User: The target is a ubiquitin-like domain-containing protein from Eubacteriales.

Target sequence: MILVEVQVPVLNRRYDFELDEESLVADLTELVAELIREKEELTGKTEKHCFYVLEQERILREDETLEQQGVRNGNILYLI

Starting nanobody sequence: EVQLVESGGGLVQAGGSLRLSCVASGISSPIIKLAWYRQPPGNERDWVATIDNKTKIYADSVKGRFTVSRDNAKNTLYLQMNSLEPEDTATYYCWDNDRKIWGQGTLVTVSS

The predicted pose of the binder on its target:
């Protein structure tokens, strides 16, 4: 488990998440987006999202884990 | 019949800590998504934290102070509350998202 800050620019919101760094990014993106929409009581269809890691200045590959891509505690992820 | 029972609430001084429990009974399969909500006196119920499998998410207002956890063997959801402030005073509710059921609530009062 790692603690990251997820920032959602379109909502101008940020959230603290504890994520399983051994999970695939594709699964985490979907889960995180769903949880944020649920708690914000947003309606409509969820579009596909990506994680951009501020400290690495890149978009994460969906077919690898957070751990495989070097994401660590305290990193900031942009959900775009 | 599935039931959620919260406990661990009480009176605590600002800066103190409490650990809330939510025991789920009457279930035959694991509860995947559980949450804590709180209702301050005279206000609407606000989301506090959610655990979905291993993923945890927290409201910004409790950032770094509250920790949610789960013991699957006991079907119990926990909320560890540290560095409590008077603004944390509320009735805290457990929510089972899969079954859409609430617990009865446990009152937390934080005095200054």
């Amino acid at each position: 488990m790692i603690l990251v800050e997820v920032q959602v620019p379109v909502l101008n919101r940020r959230y603290d998440f504890e994520l399983d760094e051994e999970s695939l990014v594709a699964d985490l993106t979907e889960l995180v987006a769903e949880l944020i929409r649920e708690k914000e009581e947003l309606t409509g269809k969820t579009e596909k999202h990506c994680f951009y890691v501020l400290e690495q200045e890149r978009i994460l590959r969906e077919d690898e884990t957070l751990e495989q891509q070097g994401v660590r505690n305290g990193n900031i992820l942009y959900l775009i | 019949e599935v039931q959620l029972v919260e406990s661990g609430g009480g009176l605590v001084q600002a800066g103190g800590s409490l650990r809330l429990s939510c025991v789920a009974s009457g279930i035959s399969s694991p509860i995947i998504k559980l949450a804590w909500y709180r209702q301050p006196p005279g206000n609407e119920r606000d989301w506090v934290a959610t655990i979905d499998n291993k993923t945890k998410i927290y409201a910004d207002s409790v950032k770094g102070r509250f920790t949610v956890s789960r013991d699957n063997a006991k079907n119990t959801l926990y909320l560890q509350m540290n560095s409590l402030e008077p603004e944390d005073t509320a009735t805290y509710y457990c929510w089972d998202n899969d079954r859409k059921i609430w617990g009865q609530g446990t009152l937390v009062t934080v005095s200054s």

All structures and outcomes here are computed, so any verdict on binding describes a predicted interface that no experiment has checked.

What happens with D52N, K54E, K56R and Y58I, all in the binder's CDR2?

Expert: This variant is a poorer predicted binder, so the starting design stays. In that design, D52 rests against target L31 and L35, K54 and K56 form salt bridges with target D20 and E18, and Y58 hydrogen-bonds to target D16 and E18. The variant cannot be placed reliably, so its contacts are unknown. K54E may set an acid against target D20, but any of the four substitutions could be responsible.

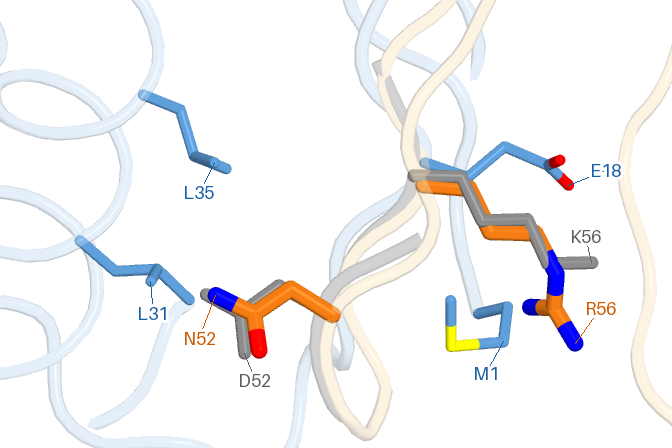
D52N and K56R overlaid on the earlier pose near target M1, E18, L31 and L35, with old side chains gray, new ones orange and target residues blue. Only one of the repeated predictions is pictured each time, with dashes for its possible hydrogen bonds; the text goes by what most predictions agree on, which may be fewer bonds.

User: What about D52G, K56Y, I57L and Y58N in the same loop?

Expert: The set comes out behind the starting design in the prediction and is dropped. It removes the charge that K56 pairs with target E18 and reshapes I57, which lies against Y15 and F17 on a target strand. No dependable binding arrangement emerges, so it is unclear which change matters.

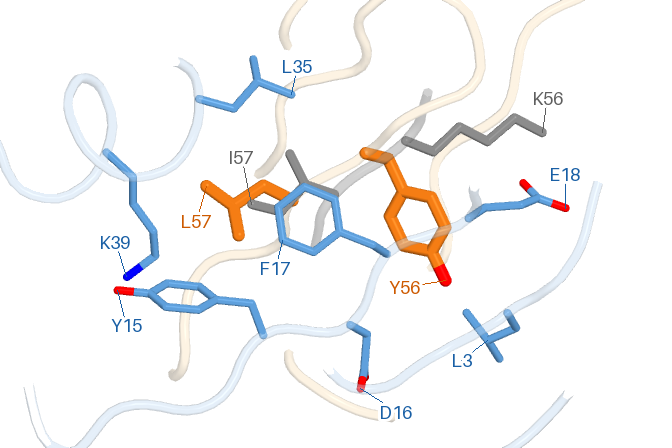
I57L and K56Y with target Y15, D16, F17 and E18.

User: And K33S in CDR1, with N53P, K54R and T55L in CDR2?

Expert: Together they are predicted to be helpful, and this becomes the best design so far. Where T55 touches target F17 and L31, L55 also reaches L19 and L35, spanning the target's strand and helix. R54 trades the lysine's salt bridge with target D20 for a backbone hydrogen bond to that residue and leans on target L31, while P53 only grazes the target.

There are costs: S33 gives up the salt bridge to target E38, and binder Y58 loses its hydrogen bonds. Fuller hydrophobic packing at position 55 plausibly outweighs them, though no substitution is tested alone.

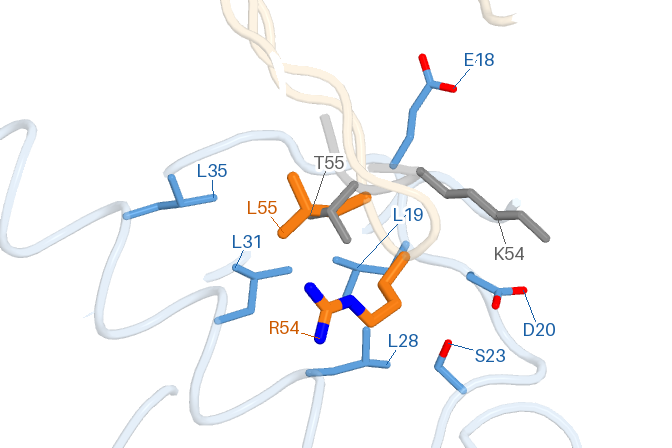
T55L and K54R with target L19, D20, L31 and L35.

User: How do L55K and I57R fare on that background?

Expert: They are predicted to be very damaging, and neither is kept. Binder L55 sits among target F17, L19, L31 and L35, with I57 also against F17. The variant has no trustworthy placement. A likely reason is the cost of pulling a charged lysine out of water into that oily patch, though the arginine may contribute.

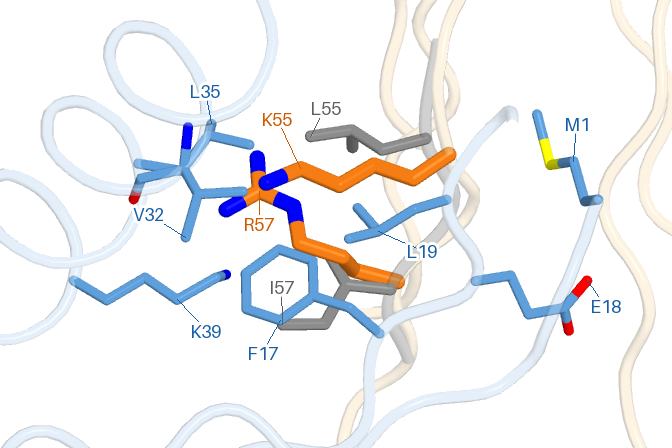
L55K and I57R overlaid on the earlier pose near target F17, L19, L35 and K39.

User: What about S29D and L34M in CDR1, plus R54K and I57M in CDR2?

Expert: These are predicted to be tolerated, with no real gain, so the best design so far is unchanged. The CDR1 positions make no lasting contact before or after. K54 keeps the arginine's contacts and adds a salt bridge to target D27, and M57 extends from target F17 to Y15 and K39. Extra contacts do not necessarily make a better design.

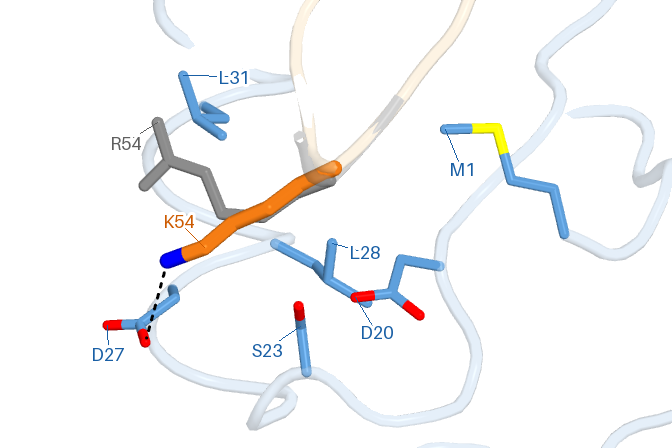
R54K with target D20, D27 and L31.

User: What does S29E do by itself?

Expert: It comes out ahead in the prediction and is carried forward. Neither serine nor glutamate at this CDR1 position holds a steady contact with the target, so the contacts do not explain the gain.

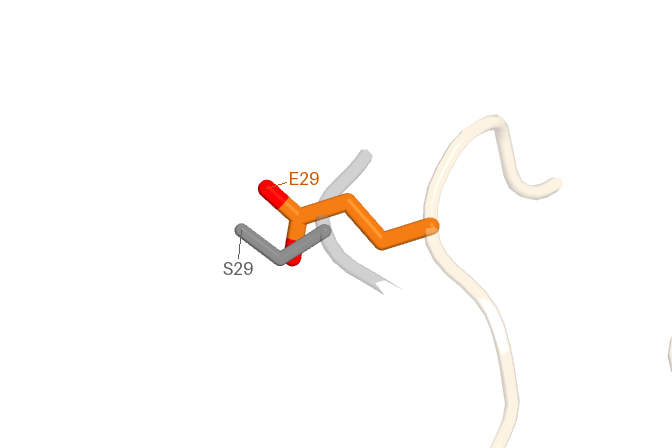
S29E, with no target residue near enough to draw.

User: How about L55I and I57V in CDR2?

Expert: The pair is expected to reduce affinity sharply and is discarded. I55 meets the same target residues as the leucine, while the shorter V57 keeps target F17 but loses Y15. Such modest differences hardly account for the size of the drop. Isoleucine branches closer to the backbone and may fit the patch less well than leucine, but the two substitutions cannot be separated.

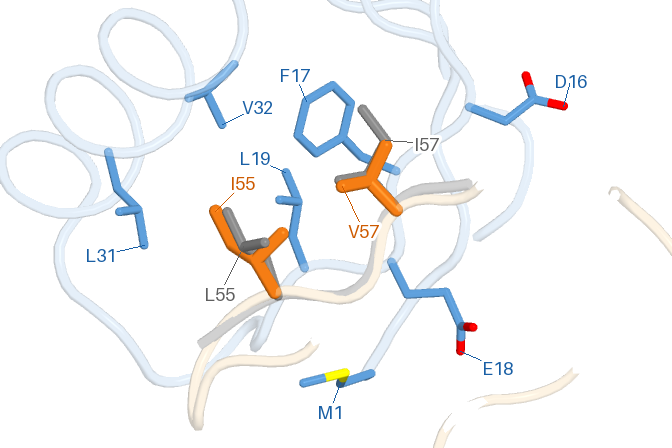
L55I and I57V with target F17, L19 and L31.

User: And T50I, D52E, R54K and K56N, also in CDR2?

Expert: This variant is a poorer predicted binder than the best design so far, which stays. I50 presses on target L35, which the threonine only brushes, while binder L55 loses its own contact with L35. Position 52 remains at the margin, K54 adds a salt bridge to target D27, and N56 adds a hydrogen bond to target E18. The bulkier I50 may compete with L55 for the helix, though that is only one possible cause.

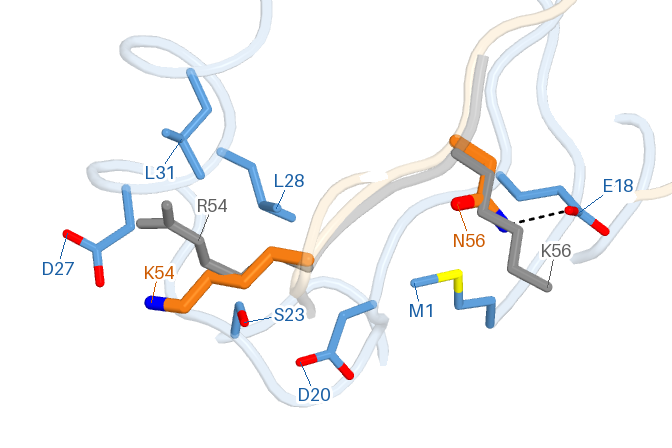
R54K and K56N with target M1, E18, D20, D27 and L31.

User: What happens with I32K in CDR1 and N97H in CDR3?

Expert: They are expected to enhance affinity, and both join the best design so far. N97 has no lasting contact in the preceding design, whereas H97 lies against E34 and E38 on the target helix and hydrogen-bonds to E38. Position 32 stays off the target. The histidine, whose ring can both pack and hydrogen-bond, is the likelier contributor, but it is not tested alone.

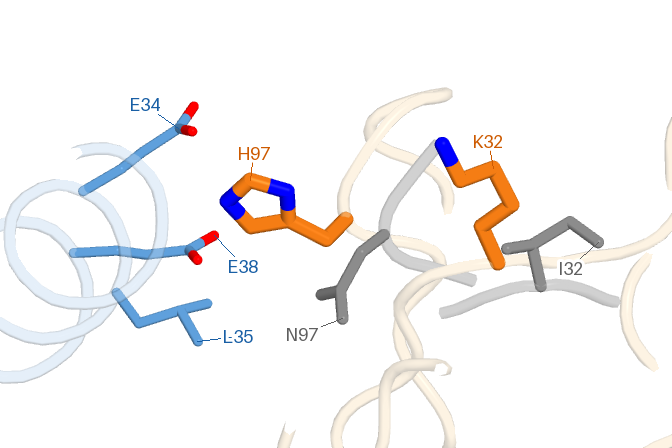
N97H and I32K with target E34, L35 and E38.

User: What about S28T in CDR1?

Expert: It is predicted to be harmless but brings no advantage, so S28 stays. Neither side chain engages the target steadily, which fits an added methyl group making little difference.

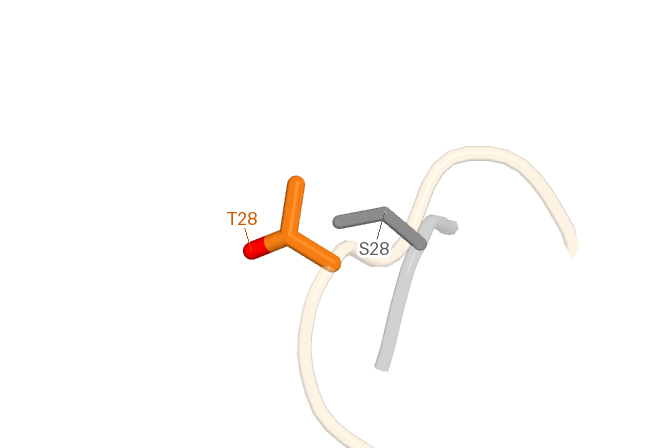
S28T, with no target residue close enough to show.

User: How does CDR2 respond to T50A, P53R, R54Q and I57L?

Expert: The variant falls far behind in the prediction and is set aside. Beforehand, T50 touches target L35, R54 holds target D20 and L31, and I57 covers target Y15 and F17. Afterwards, the binder's position is too uncertain to read contacts. P53 hardly meets the target but may help shape the loop, so both packing and loop geometry could suffer.

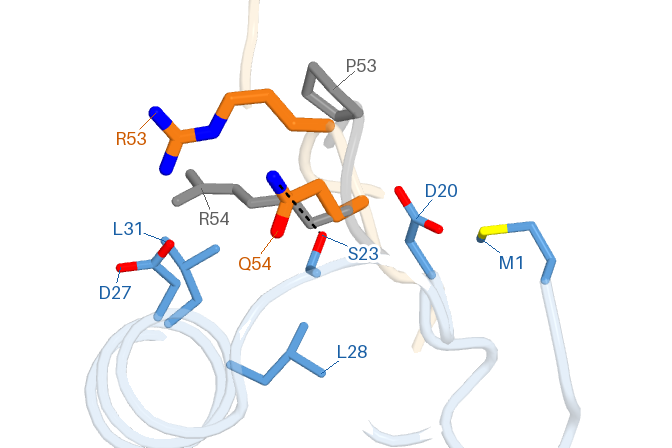
R54Q and P53R with target M1, D20, D27 and L31.

User: And D52L alone?

Expert: It is predicted to be strongly harmful, so D52 is retained. The aspartate rests against target L31, which might seem a natural partner for leucine, yet the variant finds no reliable way to sit on the target. That contact does not explain the loss. Perhaps the small, polar aspartate supports the CDR2 turn, which would fit the setbacks in variants carrying asparagine, glycine or glutamate there.

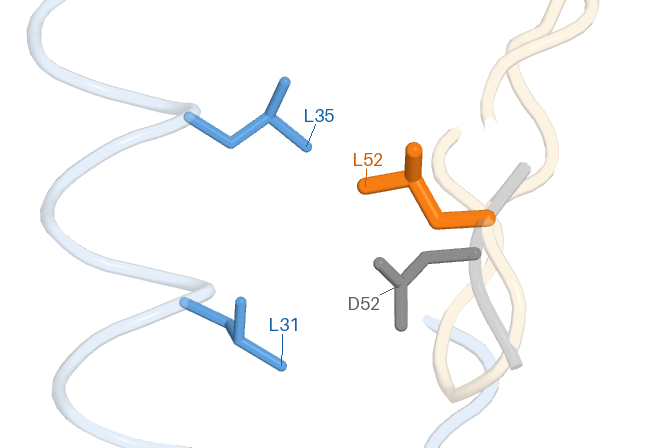
D52L with target L31 and L35.

User: What do P53S and Y58F do in CDR2?

Expert: They are expected to reduce affinity and are not adopted. Position 53 skims target M1 and D20 with either side chain. Y58 lightly touches target D16 and E18, and F58 only E18. These faint contacts explain little; losing the proline's rigidity or the tyrosine's hydroxyl could be the cause.

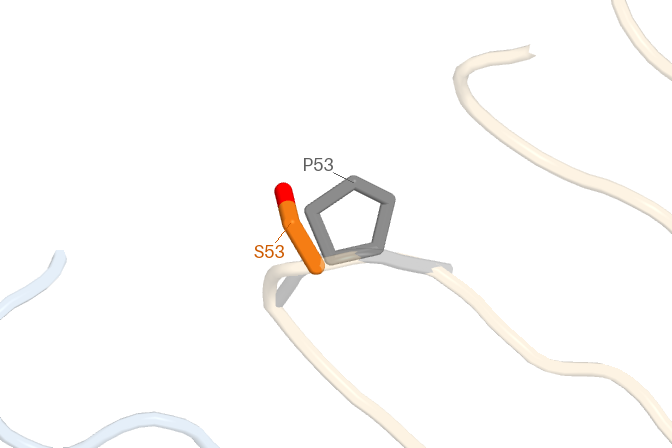
P53S, with no target residue within drawing range.

User: What about L55D?

Expert: This makes a much poorer predicted binder, and L55 stays. The leucine bridges target F17, L19, L31 and L35, while the aspartate variant yields no credible complex. Here position 55 is tested alone, and the natural inference is that a short, charged side chain can neither fill this hydrophobic patch nor shed its water cheaply.

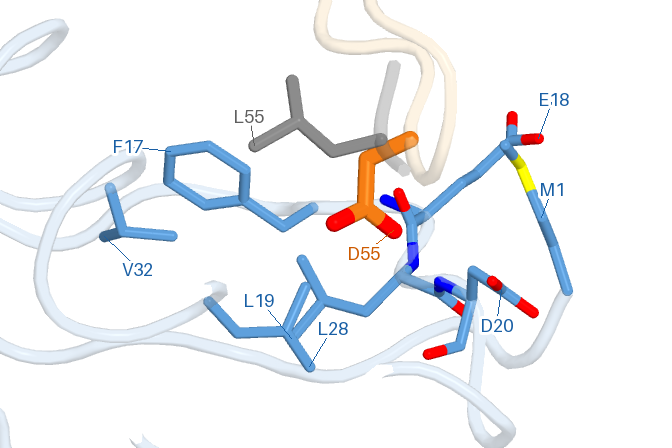
L55D overlaid on the earlier pose near target F17, L19, L28 and V32.

User: And R54T with L55R?

Expert: The pair is predicted to be severely damaging and is left out. It replaces the arginine lying on target L31 and the leucine in the hydrophobic patch, and the new contacts cannot be modelled with confidence. R54T may share the blame, but variants with lysine, aspartate and arginine at 55 all fall far behind, suggesting that the patch rejects either charge.

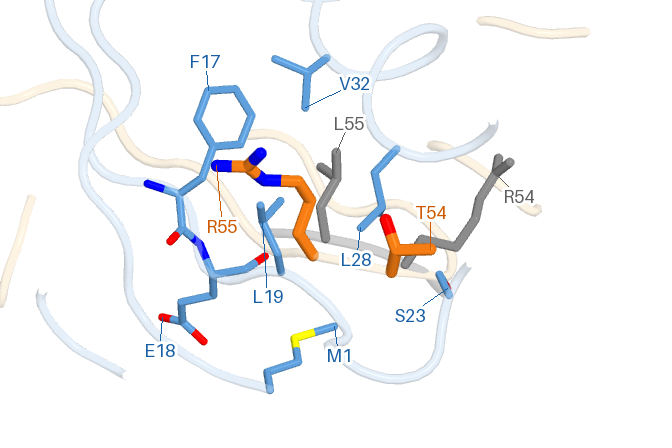
L55R and R54T overlaid on the earlier pose near target F17, L19, S23 and L28.

User: How does K56N fare on its own?

Expert: It comes out far behind in the prediction, so K56 remains. Both residues lie against target E18 and form a backbone hydrogen bond with it. The asparagine adds another hydrogen bond to E18 but loses contact with target M1. Lysine's length, or its positive charge beside an acidic strand, may be worth more than that bond. The earlier variant containing N56 keeps the M1 contact and still falls behind, so that contact may not be the whole story.

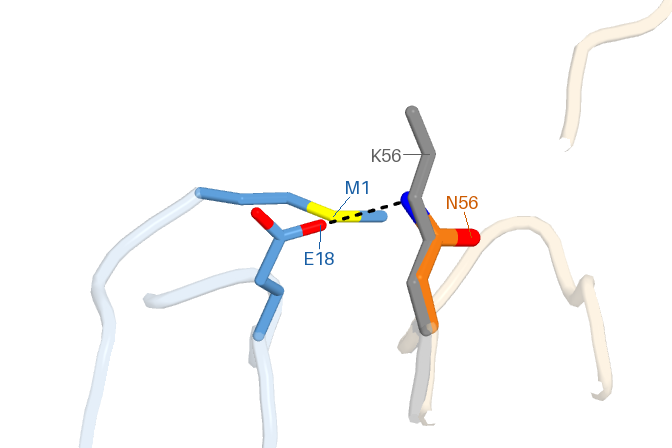
K56N with target M1 and E18.

User: What about I57E next door?

Expert: It is predicted to be advantageous and enters the best design so far. I57 contacts target Y15 and F17. E57 lets go of Y15, keeps F17 and forms a salt bridge with target K39, while binder W95 gains packing against target E38. Glutamate probably suits this spot because its carbon stem can lie on the aromatic ring while its charged tip finds a partner.

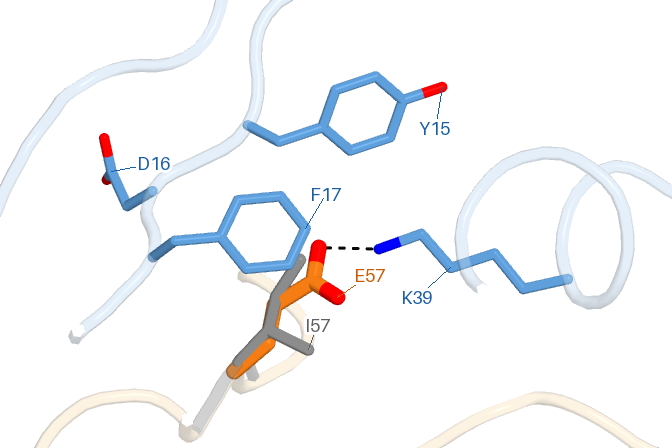
I57E with target Y15, D16, F17 and K39.

User: And P53D with L55A?

Expert: These are predicted to be harmful and are not kept. A55 only grazes target F17, L19 and L31 and no longer reaches L35, which binder H97 also loses. D53, like the proline, scarcely touches the target. Alanine is probably too small to fill the patch, though removing the proline may also cost something.

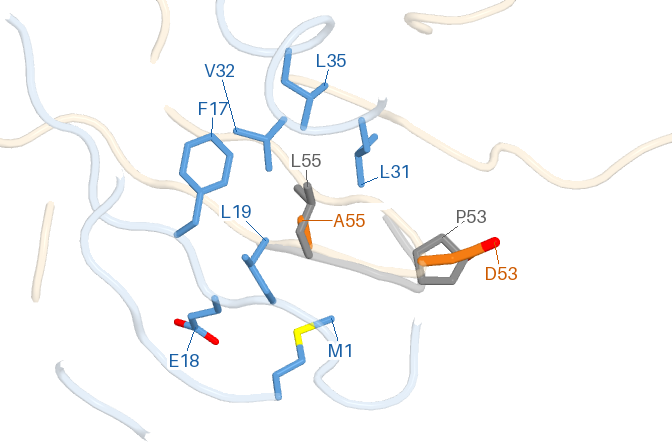
L55A and P53D with target M1, F17, L19, L31 and L35.

User: Which design is best overall?

Expert: It is the one carrying S29E, I32K, K33S, N53P, K54R, T55L, I57E and N97H. It is a far better predicted binder than the starting design, and its interface is modelled with confidence.

Final sequence: EVQLVESGGGLVQAGGSLRLSCVASGISEPIKSLAWYRQPPGNERDWVATIDPRLKEYADSVKGRFTVSRDNAKNTLYLQMNSLEPEDTATYYCWDHDRKIWGQGTLVTVSS

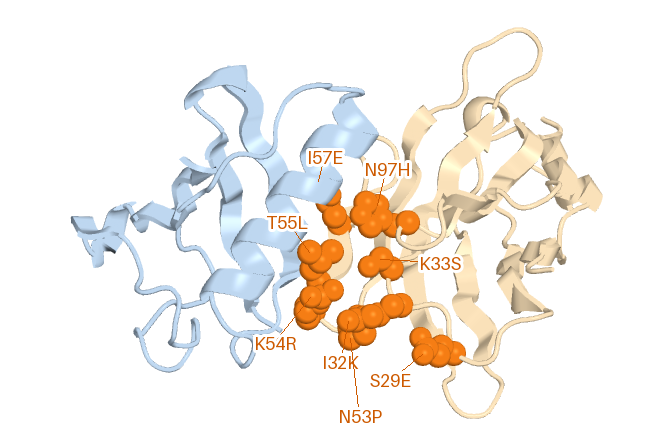
The whole final complex, with the target pale blue, the binder pale orange and side chains that differ from the start as orange spheres.

User: What does this target want from a binder?

Expert: The predictions favor an interface centered on CDR2, with leucine at 55 filling the hydrophobic patch of target F17, L19, L31 and L35. On either side, binder positions 54 and 56 form backbone hydrogen bonds with target D20 and E18. Arginine, or apparently lysine, suits 54, and lysine suits 56. Aspartate is favored at 52, and glutamate at 57, where it reaches target K39. Proline at 53 appears useful, although it is never tested alone.

Around that core, binder W95, H97 and K100 in CDR3 gather at target E38, suggesting a preference for hydrogen-bond donors and positive charge there. Framework W47 and K63 meet target K39 and D16, respectively. Binder E29 is favored for reasons the contacts do not reveal.

The predictions argue against charged or very small residues at 55, leucine at 52 and asparagine at 56. Even the conservative pairing of L55I with I57V is disfavored, so the core seems to need a particular shape as well as suitable chemistry.